The target is uroporphyrinogen-III decarboxylase from Oceanobacillus polygoni, possibly a single domain of it.

Target sequence: MDMKENPALFKQALDVITETTVNFVEANVNADVDGFFFATQCATTELLTEEECKEFGVSYDLKVIESYNQATFLNIAHMHGDRIMFDLIEKYPVNVLNWHDRWVSPSLAEARSKTDKCLLGGIRELVAP

Starting minibinder sequence: SSSSSRRHKIVIIVAFFLRDDDGRVAVGRPPLVVEVDEDDISSLVDIAEELEEELRSLFRRLS

Predicted starting complex, target first:
């Protein structure tokens, strides 16, 4: 059993992972990296309810992202999987949103009406210069 | 001066959440530092998905 059996212990593990990640992020910010590509696997109703994603995913993701987003300029949030929780991840403090728009809602057109962030779909950025 | 696309140093963080048939859960946020061409930012998606698949393969083997 996972999060439901012992949520306090599970959150304690997430805290340790998050702090480790923040330390690594801060070291890379100090080394002048340009940005971060944050790929979340938990923001899909195939794996989690929205309530579970907020409780066990979003709050910990935000701790990581907020440790770097003011210091870097190329910050991407990637939503993996089917049935993504776009409205949840769209609020992440990043510059670019990325998902498989050809087979996962929303479409690029729909998303453009919902957010001012840069949108990276499946093939728009693949063309060579 | 710069005549081609700029290269960027990017950290990929995969916030993975894996569950097996026995109800075991693995979570983590492994980082990977990469340099990509400015015109090739979409390759980050491919790199992240390859890492995700490697993590799934490792998890299936169970330690």
């Amino acid at each position: 059993m996972d999060m439901k059996e012992n949520p306090a212990l599970f959150k304690q593990a997430l805290d340790v992972i998050t702090e480790t990640t923040v330390n690594f992020v801060e070291a890379n910010v100090n080394a002048d990296v340009d940005g971060f590509f944050f790929a979340t696997q938990c923001a899909t109703t195939e794996l989690l309810t929205e309530e579970e994603c907020k409780e066990f995913g979003v709050s910990y993701d935000l701790k990581v992202i907020e440790s770097y987003n003011q210091a870097t300029f190329l910050n991407i949030a990637h939503m993996h999987g089917d049935r993504i929780m776009f409205d949840l991840i769209e609020k992440y403090p990043v510059n670019v949103l990325n998902w498989h728009d050809r087979w996962v809602s929303p479409s690029l057109a729909e998303a453009r009406s919902k957010t001012d962030k840069c949108l990276l779909g499946g093939i728009r950025e693949l063309v060579a210069p | 001066s710069s005549s081609s696309s700029r290269r960027h140093k990017i950290v990929i963080i995969v916030a993975f959440f894996l569950r097996d048939d026995d109800g075991r859960v693995a979570v983590g946020r492994p980082p990977l530092v990469v340099e990509v061409d400015e015109d090739d930012i979409s390759s980050l998606v491919d790199i992240a998905e390859e890492l995700e698949e490697e993590l799934r393969s490792l998890f299936r083997r169970l330690s």

All structures and outcomes are computed, not measured, with each effect drawn from comparing predicted interfaces.

## Variant 1: the first strand, a loop and the helix

Val11Ala + Ile13Leu + Asp39Glu + Glu49Ile is predicted to be severely damaging, and no reliable complex emerges. In the parent sequence, Val11 and Ile13 pair through their backbones with the target's Gly35–Ala39 strand, and both touch its Phe36. Shrinking one and reshaping the other may spoil that fit, although replacing Glu49 also removes a hydrogen bond to target His100.

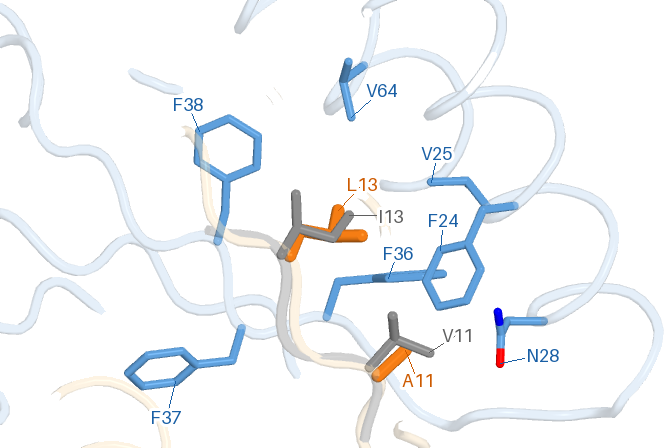
Ile13Leu and Val11Ala near target Phe36, Phe37 and Phe38, with old side chains gray, new ones orange and target residues blue. Dashes in these pictures mark polar contacts in a single prediction; the text counts only contacts that most of the models share.

## Variant 2: loop position 29

With Arg29Tyr, predicted affinity is higher. The arginine lies against target Ile17 and Thr21 and forms a salt bridge with Asp61. Tyrosine keeps Thr21, reaches Thr18, Phe38, Tyr60 and Val64, and hydrogen-bonds to Asp61 and the nearby backbone. A ring with a polar tip seems to suit this partly hydrophobic, partly polar site. The mutation enters the parent sequence.

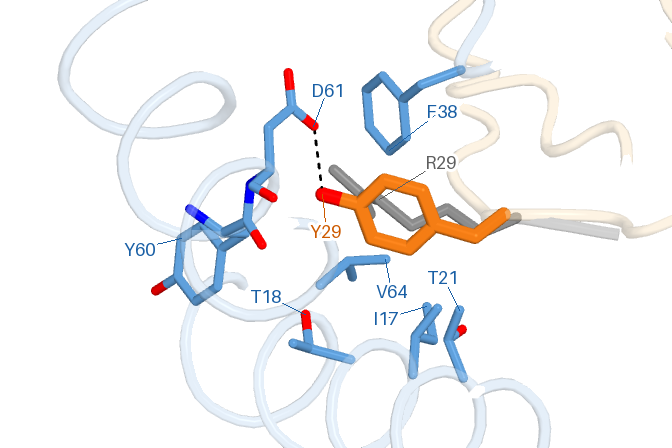
Arg29Tyr among target Thr18, Thr21, Phe38, Tyr60, Asp61 and Val64.

## Variant 3: positions 15 and 23

Ala15Glu + Gly23Lys gives much lower predicted affinity. Glu15 preserves the alanine's strand pairing and adds hydrogen bonds to target Thr40, Gln41 and Cys42, but brings its negative charge close to Asp61. Repulsion or crowding may outweigh the new bonds. Lys23 makes no lasting contact, and the binder's second strand loses touch with target Phe10.

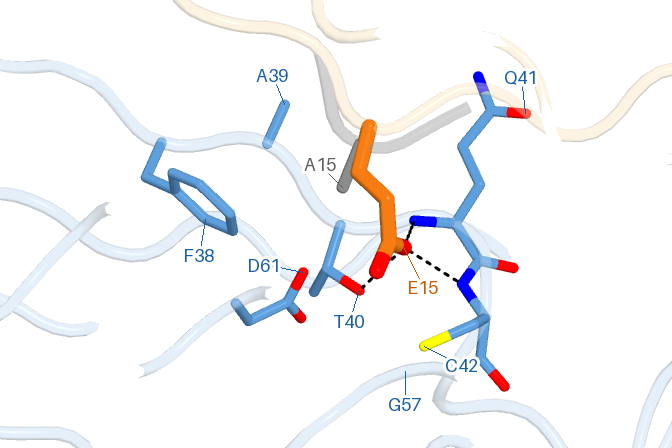
Ala15Glu beside target Phe38, Thr40, Gln41, Cys42 and Asp61.

## Variant 4: positions 10 and 12

Ile10Val + Ile12Met is predicted to be strongly damaging. Val10 gives up target Asp34 and Gly35 and picks up Phe37, which Met12 touches just as Ile12 does. These modest shifts do not explain so large an effect. One possibility is that flexible methionine supports the strand less well than β-branched isoleucine.

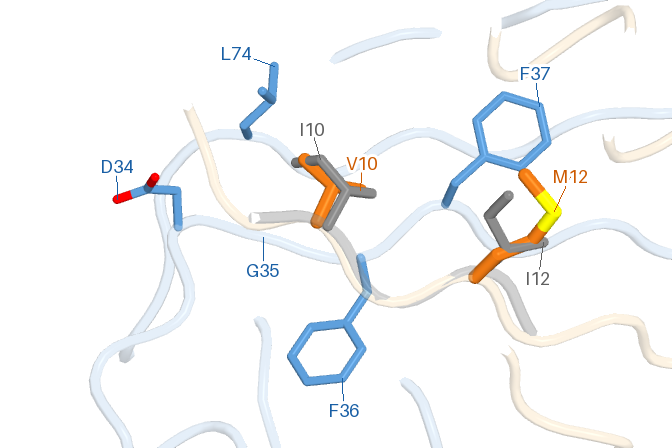
Ile10Val and Ile12Met with target Asp34, Gly35, Phe36, Phe37 and Leu74.

## Variant 5: positions 12 and 29

Predicted affinity is far lower for Ile12Asp + Tyr29Gln, and the binder cannot be placed reliably. Aspartate puts a charge where Ile12 covers target Phe37, while glutamine lacks the ring that Tyr29 sets against target Phe38 and Val64. Either mutation could be responsible.

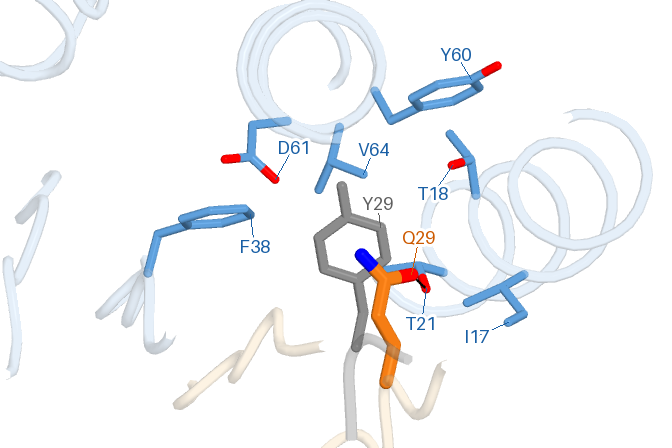
Tyr29Gln near target Thr21, Phe38, Tyr60, Asp61 and Val64.

## Variant 6: positions 19, 31 and 56

Arg19Ile + Pro31His + Arg56Asn is predicted to be tolerated, with little net change. Ile19 loses the arginine's salt bridge to target Glu52 and only grazes Leu47 and Leu48. His31 meets target Phe24 as the proline does, and Asn56 gains a hydrogen bond to target Gln41. The salt bridge may be dispensable, or its loss offset. The parent sequence is unchanged.

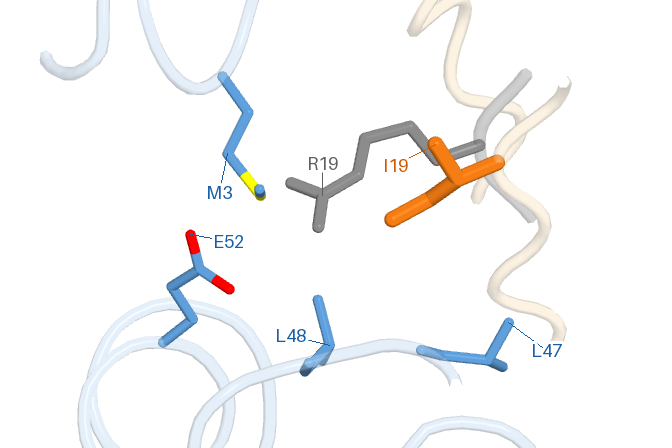
Arg19Ile near target Leu47, Leu48 and Glu52.

## Variant 7: positions 8 and 52

His8Leu + Glu52Tyr is predicted to be advantageous, and both mutations are kept. Tyr52 loses the glutamate's hydrogen bond to target His80 but still lies against His80 and Gln41, where a ring may offer a broader surface. Leu8 still touches target Asp34, though it gives up the histidine's hydrogen bond there and its contact with Phe73. Meanwhile, binder Arg6 gains a salt bridge to Asp34, and binder Glu49 a hydrogen bond to target His78. The benefit cannot be assigned to either mutation alone.

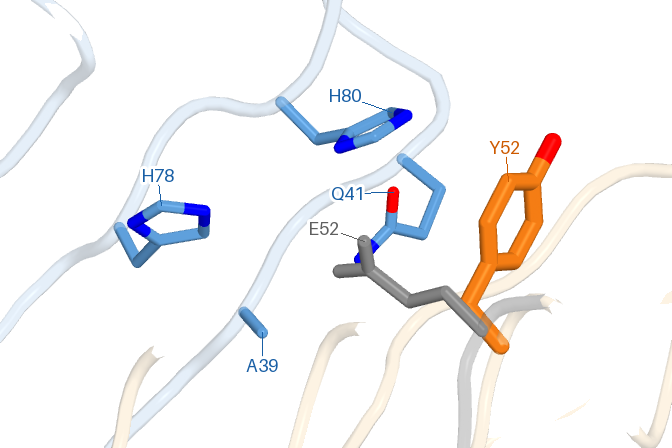
Glu52Tyr beside target Gln41, His78 and His80.

## Variant 8: positions 9 and 13

Lys9Ile + Ile13Phe lowers predicted affinity sharply, leaving no dependable binding arrangement. Lys9 rests on target Val33 and pairs with Asp34 at a polar end of the strand, which may suit isoleucine poorly. Ile13 fits against target Phe36 and Phe38, where a rigid ring could be too bulky to let the backbones pair.

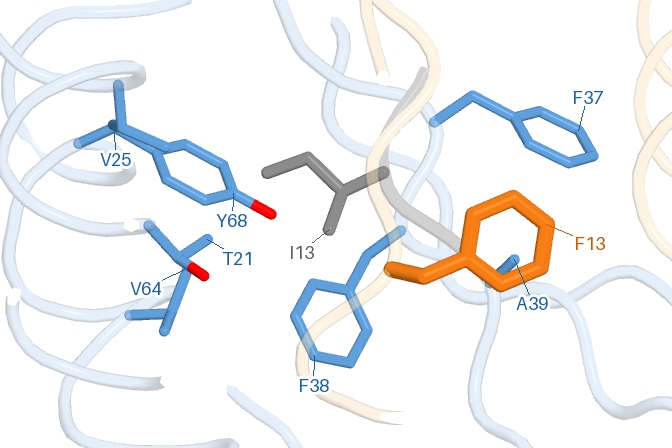
Ile13Phe near target Thr21, Phe38, Val64 and Tyr68.

## Variant 9: position 27

Val27Ala leaves predicted affinity essentially unchanged. Valine touches target Phe10 and Leu14, whereas alanine reaches only Phe10, so the Leu14 contact appears to contribute little. The parent sequence retains valine.

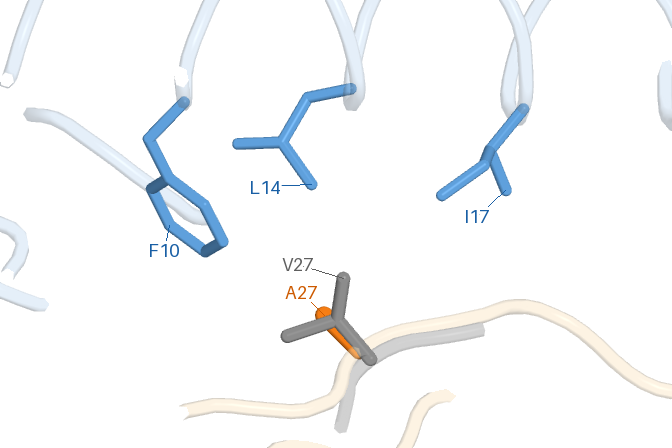
Val27Ala facing target Phe10, Leu14 and Ile17.

## Variant 10: positions 10 and 16

Ile10Thr + Phe16Tyr is predicted to be tolerated and is not adopted. Thr10 keeps target Phe36 but loses Asp34 and Gly35, while either ring at binder position 16 only brushes target Gln41. Since position 10 accepts a smaller β-branched residue here, Ile12Met becomes the likelier cause of the loss in variant 4, though it is never tested alone.

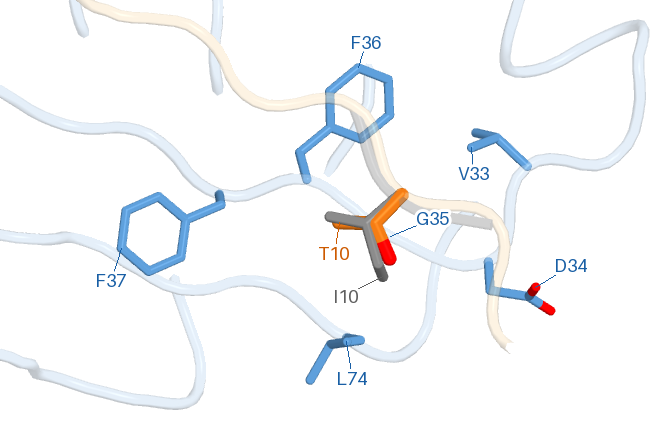
Ile10Thr beside target Asp34, Gly35 and Phe36.

## Variant 11: positions 13, 15 and 52

Ile13Lys + Ala15Leu + Tyr52Ile is predicted to be highly damaging, with no credible complex. Lysine brings a charge to the site Ile13 fills between target Phe36 and Phe38. Leucine adds bulk where Ala15 sits close to target Phe38 and Thr40, and isoleucine removes the ring beside target His80. As with glutamate earlier, a larger residue at position 15 may not fit.

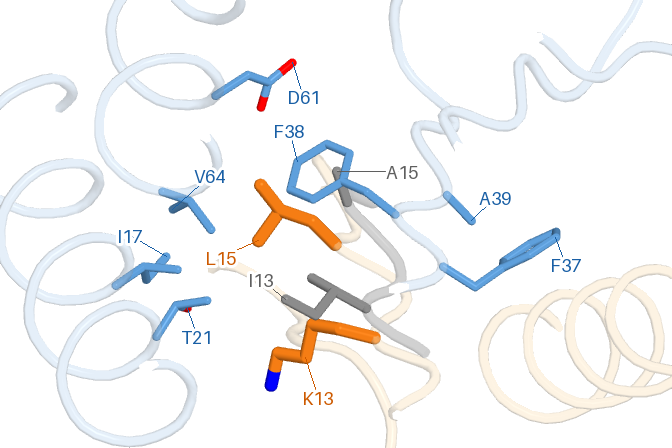
Ile13Lys and Ala15Leu near target Thr21, Phe38, Asp61 and Val64.

## Variant 12: positions 9, 16 and 17

Predicted affinity rises with Lys9Arg + Phe16Tyr + Phe17Leu, which becomes the parent sequence. Arg9 keeps the lysine's contacts, adds a hydrogen bond to the backbone of target Ala31 and extends strand pairing to Gly35. Tyr16 settles more firmly against target Gln41. Leu17 keeps target Cys42 but loses Met3, Phe10 and Leu48. Arginine's extra hydrogen bonding is a plausible source of the gain, though it is not isolated.

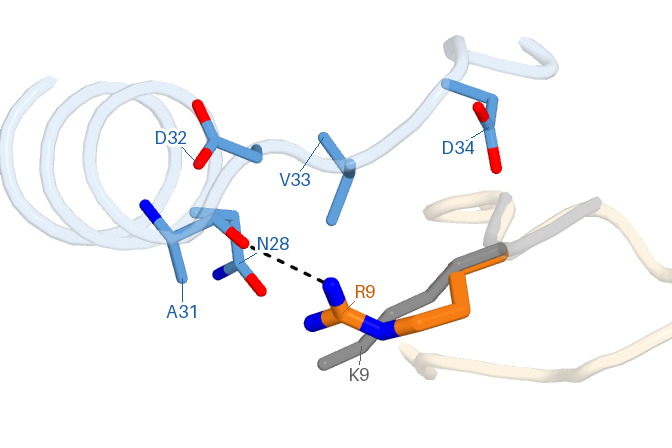
Lys9Arg with target Ala31, Val33 and Asp34.

## Variant 13: position 49

Glu49Asp is predicted to be tolerated, with no clear gain, so glutamate stays. The glutamate hydrogen-bonds to target His78, His80 and His100, while the shorter aspartate reaches only His80. An acid that engages His80 seems sufficient.

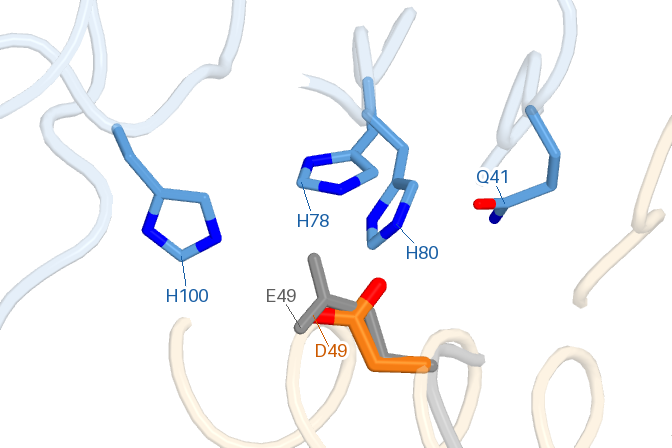
Glu49Asp near target His78, His80 and His100.

## Variant 14: positions 9 and 29

For Arg9Leu + Tyr29Asp, predicted affinity is much lower and the binder's placement is uncertain. Leucine cannot make the arginine's side-chain hydrogen bonds. Aspartate removes the tyrosine's broad contact and would set a negative charge near target Asp61. Both mutations plausibly contribute.

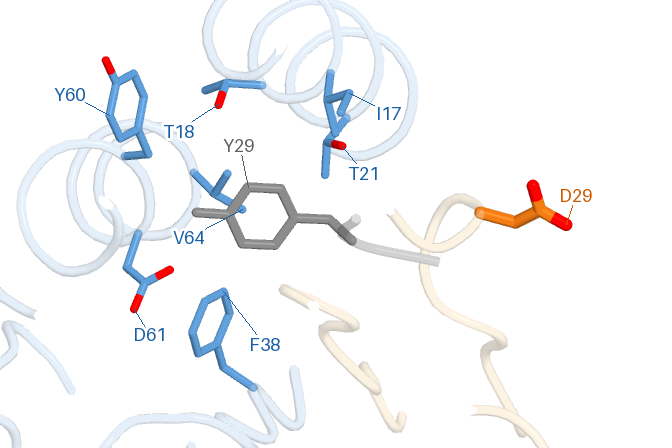
Tyr29Asp, laid onto the parent sequence's pose, near target Phe38, Tyr60, Asp61 and Val64.

## Variant 15: the second strand and the helix

Val25Thr + Val27Ala + Ile41Leu + Ser42Gly is predicted to be advantageous, and all are carried forward. Thr25 keeps the valine's contact with target Phe10 and adds hydrogen bonds to the backbone of Met1. Leu41 rests against target Leu74, which the isoleucine only skims, and Gly42 has no steady contact. Ala27 again loses target Leu14. Because that mutation is neutral alone, the gain probably comes from the others, perhaps Thr25 or Leu41.

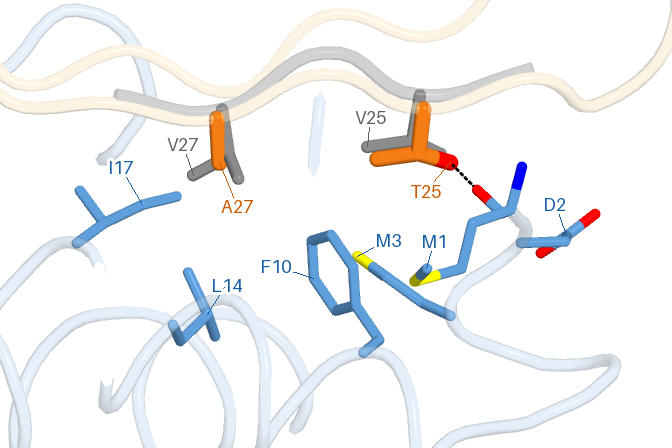
Val25Thr and Val27Ala near target Met1, Phe10 and Leu14.

## Variant 16: positions 27, 44 and 49

Ala27Arg + Leu44Phe + Glu49Phe is predicted to be very damaging. Arg27 trades target Phe10 for Leu14 and a salt bridge with Asp61. Phe44 touches target Phe37 as the leucine does, and Phe49 stays against target His80 but loses the hydrogen bonds to it and His100. Those lost bonds, or crowding by the larger side chains, may outweigh the new salt bridge.

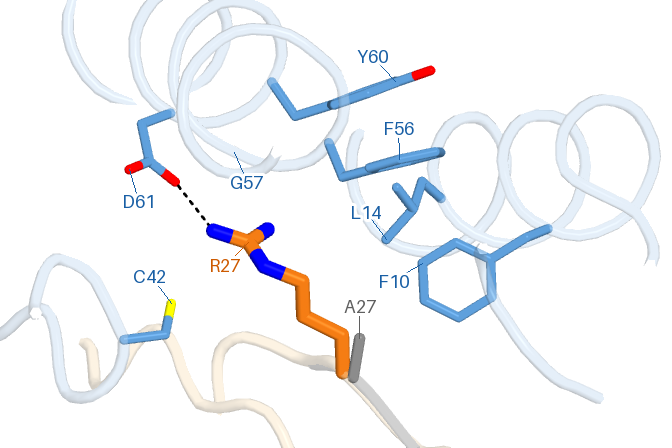
Ala27Arg near target Phe10, Leu14 and Asp61.

## Variant 17: positions 6, 17, 41 and 48

Arg6Trp + Leu17Ala + Leu41Ala + Ala48Leu has far lower predicted affinity and yields no trustworthy complex. Tryptophan removes the salt bridge to target Asp34. The alanines shorten side chains that, in the current parent sequence, reach target Met3, Phe10 and Cys42 (Leu17) and Leu74 (Leu41). Leu48 may crowd target Phe37. Their separate effects are unknown.

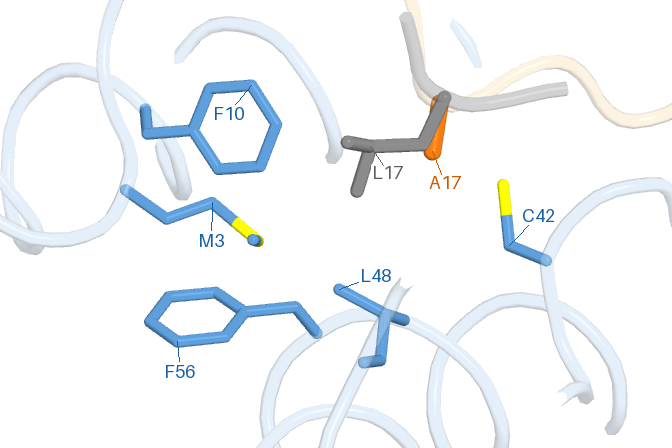
Leu17Ala near target Met3, Phe10 and Cys42.

## What the target wants

The best design is variant 15, which combines the mutations of variants 2, 7, 12 and 15. Its interface is confidently modelled, and its predicted affinity is far higher than that of the starting design.

Final sequence: SSSSSRRLRIVIIVAYLLRDDDGRTAAGYPPLVVEVDEDDLGSLVDIAEELYEELRSLFRRLS

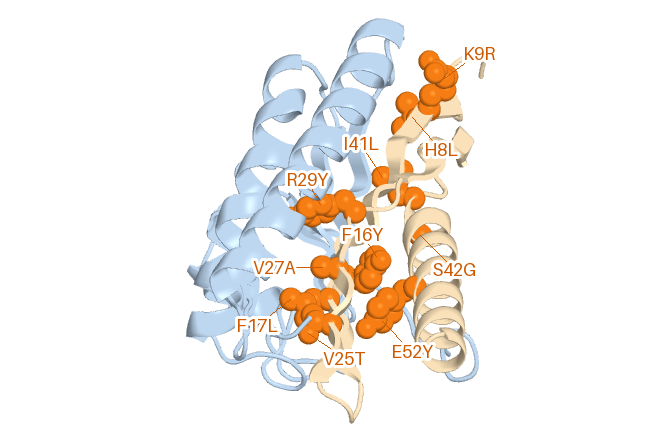
The final complex, with the target pale blue, the binder pale orange and side chains that differ from the start as orange spheres.

The predictions favor a binder strand, positions 9 to 15, paired with target Asp34 through Gln41. Its core works best with β-branched hydrophobic residues at 11, 12 and 13, against target Phe36, Phe37 and Phe38, and a small alanine at 15. Binder Leu44, Val45 and Ala48 also cover Phe37.

Tyrosine at binder position 29 has the clearest individual support, joining hydrophobic contact to hydrogen bonding at target Asp61. Position 49 favors an acid facing target His80, and position 27 accepts valine or alanine. With support only from combined mutations, the predictions also favor arginine at 9, leucine at 17 and 41, threonine at 25 and tyrosine at 52.

They argue against charge or extra bulk at binder positions 12, 13 and 15, hydrophobic replacements at 9 or 49, and acids near target Asp61. These warnings likewise come from combined mutations, and they suggest that a new hydrogen bond or salt bridge is worth little if the surrounding fit suffers.